# Shaping a nanobody against a Rothia XRE family regulator

A surface of helices and loops poses a mixed chemical problem: a binder must cover its nonpolar patches while replacing the hydrogen bonds that its polar groups make with water. Here that surface belongs to an XRE family transcriptional regulator from Rothia, and the binder is a nanobody. All structures and binding effects below are computed, and would need experiments to confirm them.

Target sequence: MSYKEQIARNVRAEMARQGLTQRELATVLNVSRQSVNSRLTCKVEFKVNELKLIADHLGIDVENLYKTSGAQVVAA

Starting nanobody: QVQLVEYGGGSVQAGGYLRLSCVASGSNLIGYTRGWYRQAPGKERELVASISLLGTTNYADSVKGRFTISRDNAKNTVYLQMNSLKPEDTAVYYCAAESRFKPDLQYWGQGTQVTVSS

Predicted complex (target, then binder):
């Protein structure tokens, strides 16, 4: 799994955990829903400022969005 | 450092109209639900109208059809158009902002007086 795919997976996981929809995320990032979908499906990378906005909006550390999965690296 | 300031309060005769605005500074509040509350003398503060980040609105039954909430994210501003005003609408009107993701963090304005005379 590429680093950008891991970031997109982390964003989708936080959205699901907290109930944030793609439509709401498009509003938060001030982009189209298509642009959000492109990022979530790894057609386009999330920008650093976009990840900071997501983390701030959800009340989490931005580092949670950068972490690598245990599937690629032994977790711990 | 986030500040909400209400504008547009004042006195008007019954049947008249007013437009309130709530300007936010210090941070972008696009992701927040914005709302208007009011408190008449001797009464508890009550929700008048709210608007979500997606534009979904809710209104108190007493104002439905007469009041309209809207938001302008580019100006970080929320509006309350108040039509067909009644003496019962007399109150201090407060704007507020909240997020369901940070429920312990709410912002409030200082309030603006609205007076509707017969």

Numbering is sequential along each chain. All changes lie in the nanobody's binding loops, CDR1 to CDR3, and each design is compared with the parent sequence, the best one so far.

## R100N/F101N/K102R

What happens when CDR3 takes two asparagines and trades lysine for arginine?

Result: The combination is predicted to be harmful. It removes an aromatic ring and one positive charge, but neither this design nor the start can be placed reliably on the target, so no contact explains the decline.

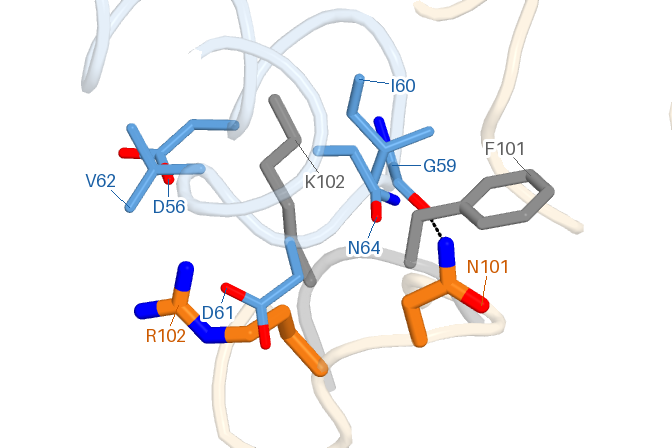
F101N/K102R is overlaid near target D56, G59 and D61, with old side chains gray, new ones orange and target residues blue. In every panel, a dashed line is a polar contact in that particular model; only those that persist from model to model count as bonds in the text.

## T56D/F101L

How does an acid in CDR2 combine with leucine in CDR3?

Result: This design is inferior by the score. Binder position 101 stays hydrophobic while position 56 gains a negative charge. The binding mode remains uncertain, and the two effects cannot be separated.

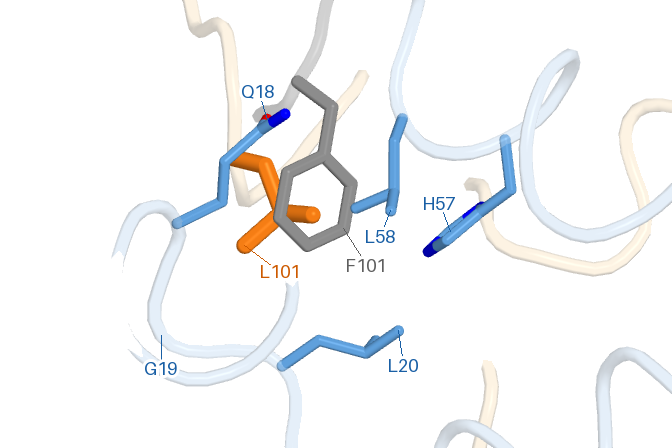
F101L is shown with target Q18, L20, H57 and L58.

## G31D/S99A/F101L

What if that leucine comes with aspartate in CDR1 and alanine in CDR3?

Result: These changes are also predicted to be harmful. Replacing glycine restricts the backbone, and alanine removes a hydroxyl, but without a dependable pose neither can be tied to the outcome.

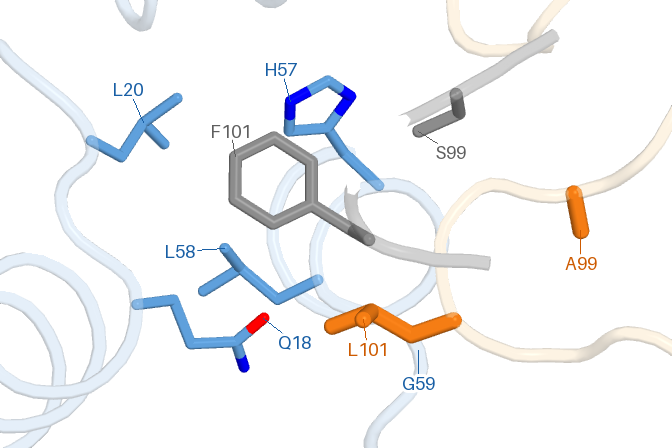
S99A/F101L appears beside target Q18, L20 and H57.

## L54I/R100Y

How do isoleucine in CDR2 and tyrosine in CDR3 fare?

Result: By the score, the pair is inferior to the parent sequence. One change moves a side-chain branch toward the backbone, and the other swaps a charge for an aromatic ring. Their target partners, if any, are unresolved.

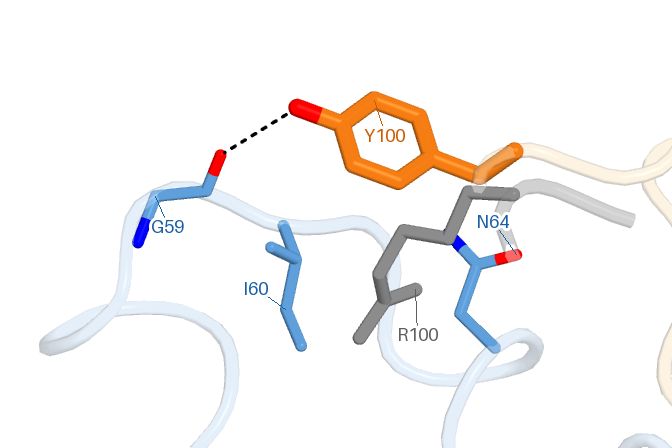
R100Y is overlaid near target G59, I60 and N64.

## I30M/L54K/R100G

What follows from methionine in CDR1, lysine in CDR2 and glycine in CDR3?

Result: The set is predicted to be harmful. A positive charge effectively moves from CDR3 to CDR2, and CDR3 gains flexibility, yet the model still offers no trustworthy interface to interpret.

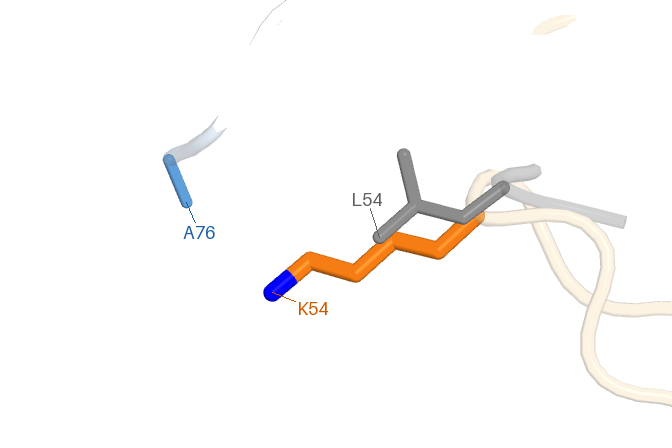
L54K is overlaid near target A76.

## L54R/F101K

What if hydrophobic residues in CDR2 and CDR3 both become basic?

Result: The design is inferior by the score, and the start remains the parent sequence. The two added positive charges leave the nanobody's placement unsettled, so the cause is unclear.

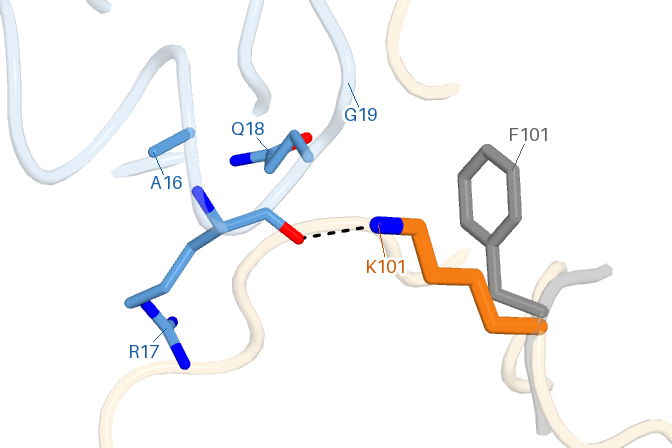
F101K is overlaid near target A16, R17, Q18 and G19.

## S52D/K102R

What comes of pairing aspartate in CDR2 with arginine in CDR3?

Result: The pair is predicted to be helpful and is carried forward. A credible pose now emerges, in which binder R102 hydrogen-bonds to the backbone of target D56 and rests against target G59. Arginine's broad guanidinium group may suit this junction of helix and loop. Binder D52 has no persistent target contact, but an indirect role is possible. K102R also appeared in an inferior design, so it cannot take sole credit.

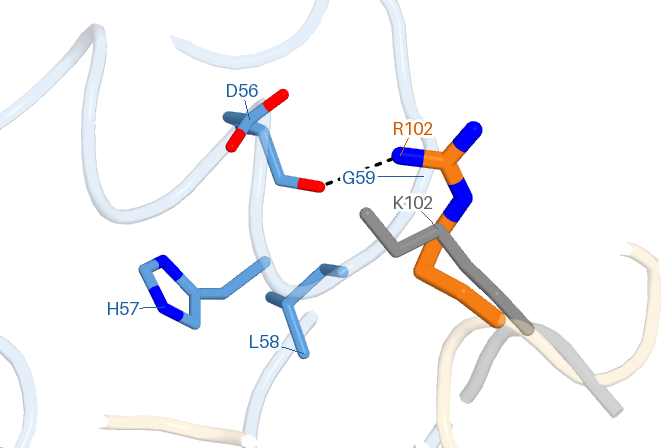
K102R is shown with target D56, H57, L58 and G59.

## I30L/L53N

How does the new parent sequence respond to leucine in CDR1 and asparagine in CDR2?

Result: These changes are predicted to be very harmful. Previously, binder I30 lay against target T27 and binder L53 against target E24; now the pose is unreliable. Polar asparagine may cover the carbon stretch of the glutamate poorly, although the altered shape at binder position 30 could also matter.

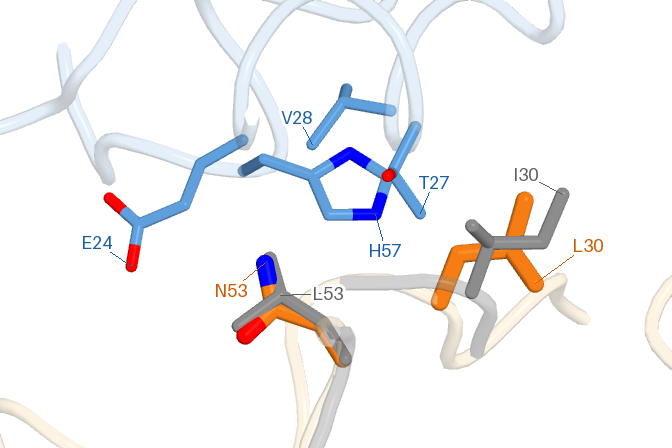
I30L/L53N is overlaid near target E24, T27 and V28.

## I30R/L54F/S99T

What do arginine in CDR1, phenylalanine in CDR2 and threonine in CDR3 do together?

Result: This design is superior by the score and becomes the parent sequence. Where binder I30 touched only target T27, R30 lies along target T27, V28 and N30 and hydrogen-bonds to the backbones of the first two. Binder F54 keeps leucine's contacts with target R23 and E24. Binder T99 hydrogen-bonds to target H57, which serine only grazed, and binder L53 now reaches target T27. Wider coverage and new hydrogen bonds plausibly share the credit.

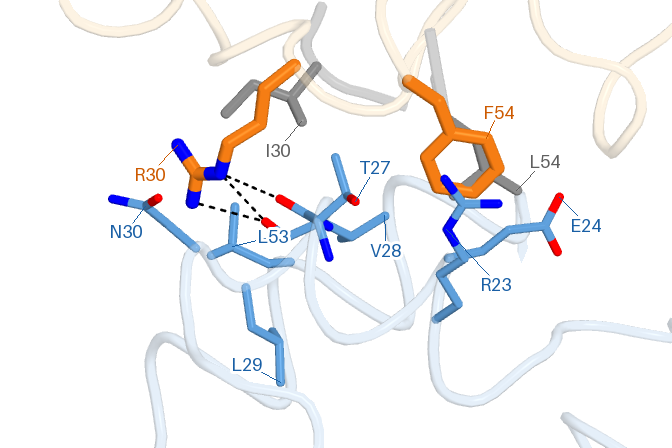
I30R/L54F appears with target R23, E24, T27, V28 and N30.

## R30E/G31R/R100K

What if the charges in CDR1 are rearranged while CDR3 takes a lysine?

Result: The design is far inferior by the score. In the parent sequence, binder R100 forms a salt bridge with target E24 and a hydrogen bond to the backbone of target G19, a pairing that lysine may not manage. Glutamate cannot donate the hydrogen bonds of binder R30, and arginine may crowd the spot where binder G31 skims target V28 and H57. No reliable pose survives to distinguish these explanations.

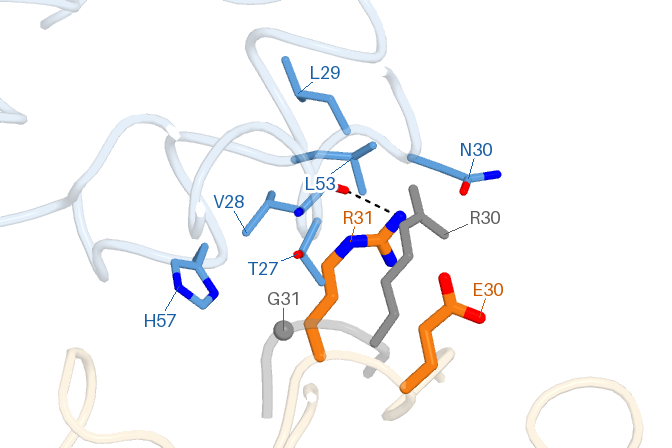
R30E/G31R is shown with target T27, V28, N30 and H57.

## F54M/F101S

What is the effect of exchanging two phenylalanines for methionine and serine?

Result: The exchange is predicted to be strongly harmful, and the binding mode becomes uncertain. Binder F101 had nestled among target Q18, L20, H57 and L58, a partly nonpolar patch that small, polar serine probably leaves exposed. Flexible methionine may also cover target R23 and E24 less well than binder F54.

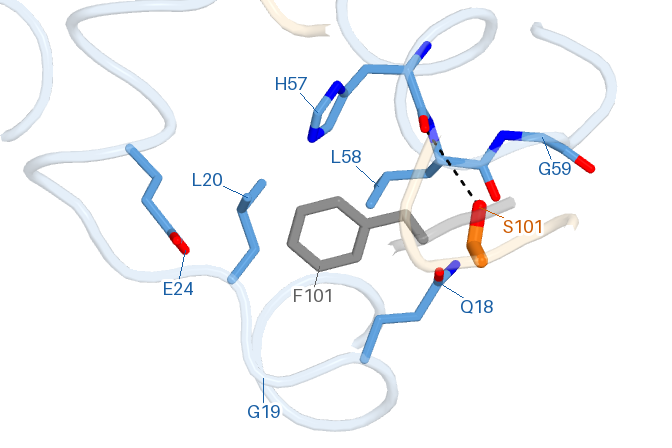
F101S appears among target Q18, L20, H57 and L58.

## F54Y/R100V/R102G

How does tyrosine in CDR2 fare when valine and glycine replace the CDR3 arginines?

Result: By the score, this design is far inferior, and its placement is unresolved. Valine cannot reproduce the polar links from binder R100 to target E24 and G19. Glycine removes the binder R102 side chain that reached target D56, L58 and G59. These losses are likely causes, though tyrosine's added hydroxyl may contribute.

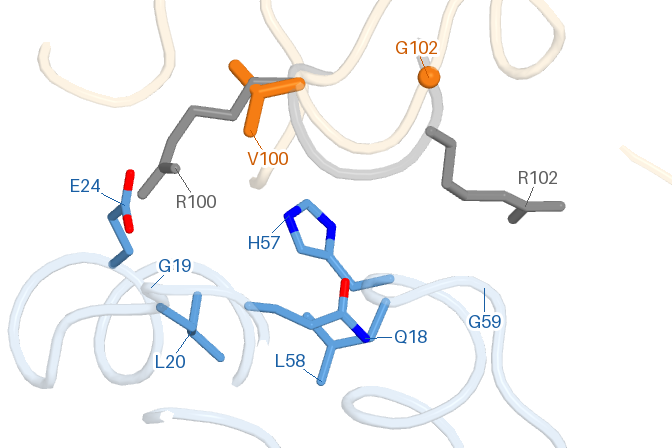
R100V/R102G is overlaid near target G19, E24, L58 and G59.

## L53F/R100K/F101A

What happens when CDR2 gains a ring and CDR3 takes lysine and alanine?

Result: Together they are predicted to be very harmful, leaving no dependable pose. Alanine probably cannot cover the patch around target L20, and lysine keeps arginine's charge without its hydrogen-bonding geometry. Phenylalanine could also be too bulky where binder L53 met target E24 and T27.

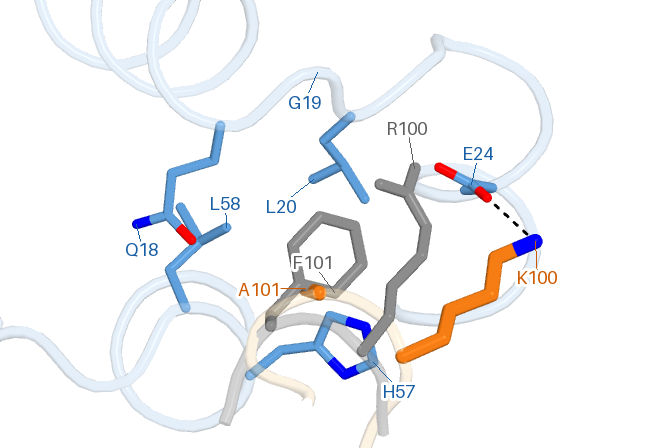
R100K/F101A is shown with target G19, L20, E24 and H57.

## R30L/L53I/T99Y

What does a more hydrophobic set of side chains across the three loops do?

Result: It is markedly inferior by the score. Leucine cannot make the hydrogen bonds from binder R30 to the target backbone, isoleucine reshapes the contact with target E24 and T27, and tyrosine may be too large beside target H57. With the new pose uncertain, these remain inferences.

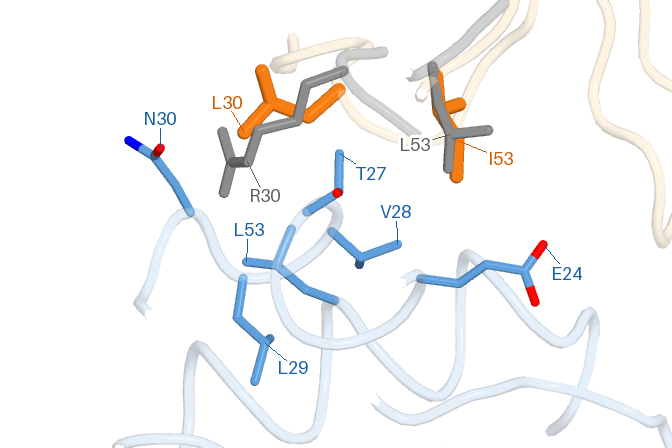
R30L/L53I appears beside target E24, T27, V28 and N30.

## L29F/R34F/F101L

What if CDR1 gains two phenylalanines while CDR3 trades its own for leucine?

Result: This combination is predicted to be very helpful and becomes the parent sequence. Neither CDR1 position holds a lasting target contact before or after. Binder L101 keeps target Q18 and L20 but gives up H57 and L58.

Elsewhere, binder S27 gains a hydrogen bond to target D56, and binder N28 both hydrogen-bonds to and leans on target H57. Binder R30 releases target V28, and binder Y32 leaves target H57. The phenylalanines may reposition CDR1 indirectly, but no change is isolated. F101L appeared in two inferior designs, so any benefit from it probably depends on context.

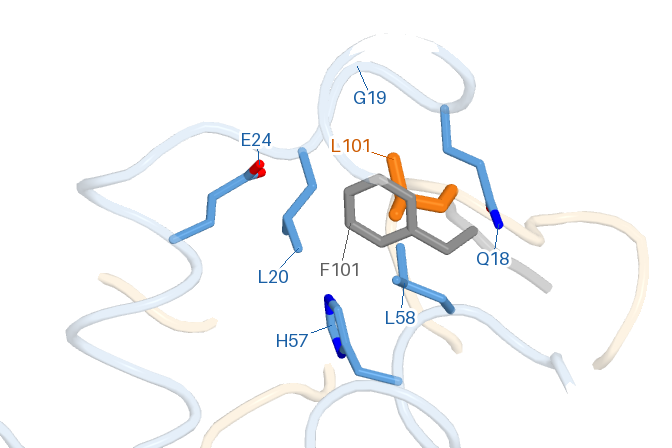
F101L is shown with target Q18, L20, H57 and L58.

## S27G/T99N

How do glycine in CDR1 and asparagine in CDR3 compare with serine and threonine?

Result: The pair is predicted to be harmless but brings no clear gain, so it is not kept. Binder G27 loses serine's hydrogen bond to target D56. Binder N99 hydrogen-bonds to the backbone and side chain of target H57, against which T99 simply rests in the parent sequence. Binder N28 shifts from target H57 to target V28 and L53. The gains and losses appear to cancel.

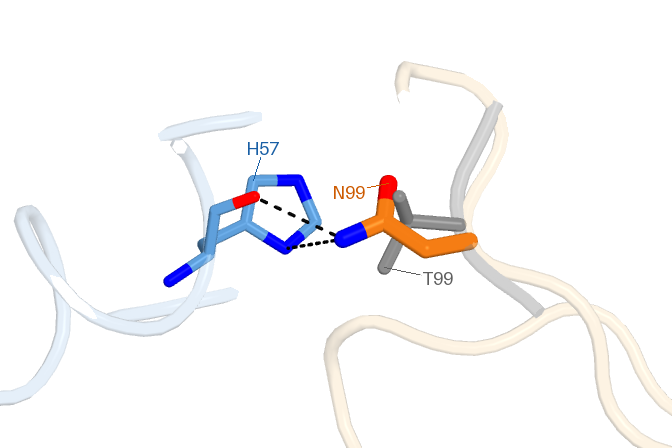
T99N appears next to target H57.

## N28Y/R30L/R102Y

What follows when CDR1 takes tyrosine and leucine, and CDR3 another tyrosine?

Result: The design is far inferior by the score and cannot be placed reliably. In the parent sequence, binder N28 hydrogen-bonds to target H57, binder R30 lies against target N30, and binder R102 only brushes target G59. Tyrosine may not fit where the compact asparagine did, though losing two positive charges could matter too.

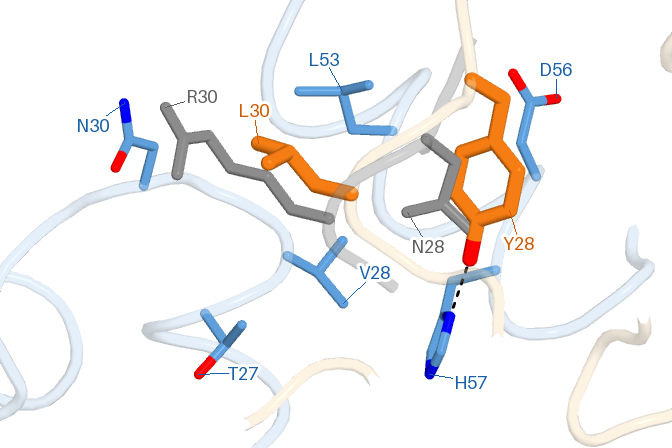
N28Y/R30L is shown with target V28, N30, D56 and H57.

## The resulting design

The best design carries L29F/I30R/R34F/S52D/L54F/S99T/F101L/K102R. It is far superior to the start by the score, and its interface is predicted with moderate confidence.

Final sequence: QVQLVEYGGGSVQAGGYLRLSCVASGSNFRGYTFGWYRQAPGKERELVASIDLFGTTNYADSVKGRFTISRDNAKNTVYLQMNSLKPEDTAVYYCAAETRLRPDLQYWGQGTQVTVSS

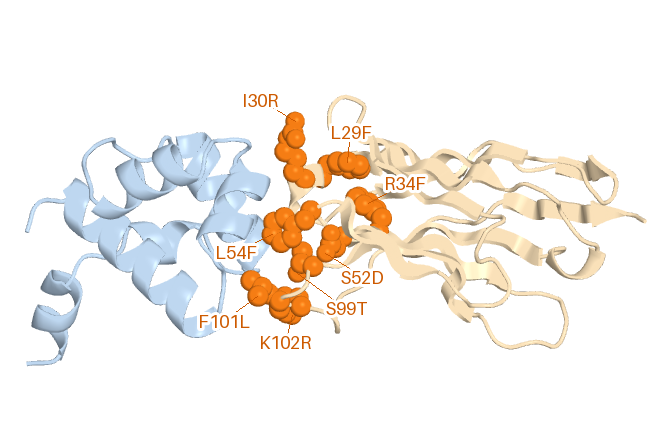
The whole complex shows the target in pale blue and the binder in pale orange, with side chains that differ from the start as orange spheres.

## What this target wants from a binder

The predictions favor hydrophobic contacts bordered by well-placed polar groups. In CDR3, binder R100 links target E24 to the backbone of target G19, while a sizeable nonpolar residue at binder position 101 covers target Q18 and L20. In CDR2, hydrophobic L53 and F54 lie along the target helix bearing R23, E24 and T27. Compact polar residues at binder positions 27, 28 and 99 meet target D56 and H57. Arginines at binder positions 30 and 102 arrive in superior designs, although their final contacts are light, and binder F29, F34 and D52 may help indirectly.

The predictions disfavor combinations that replace these three arginines, shrink binder position 101 to serine or alanine, replace binder L53, or put tyrosine beside target H57. Because every design makes several changes at once, these preferences are firmer for the combinations than for any single residue.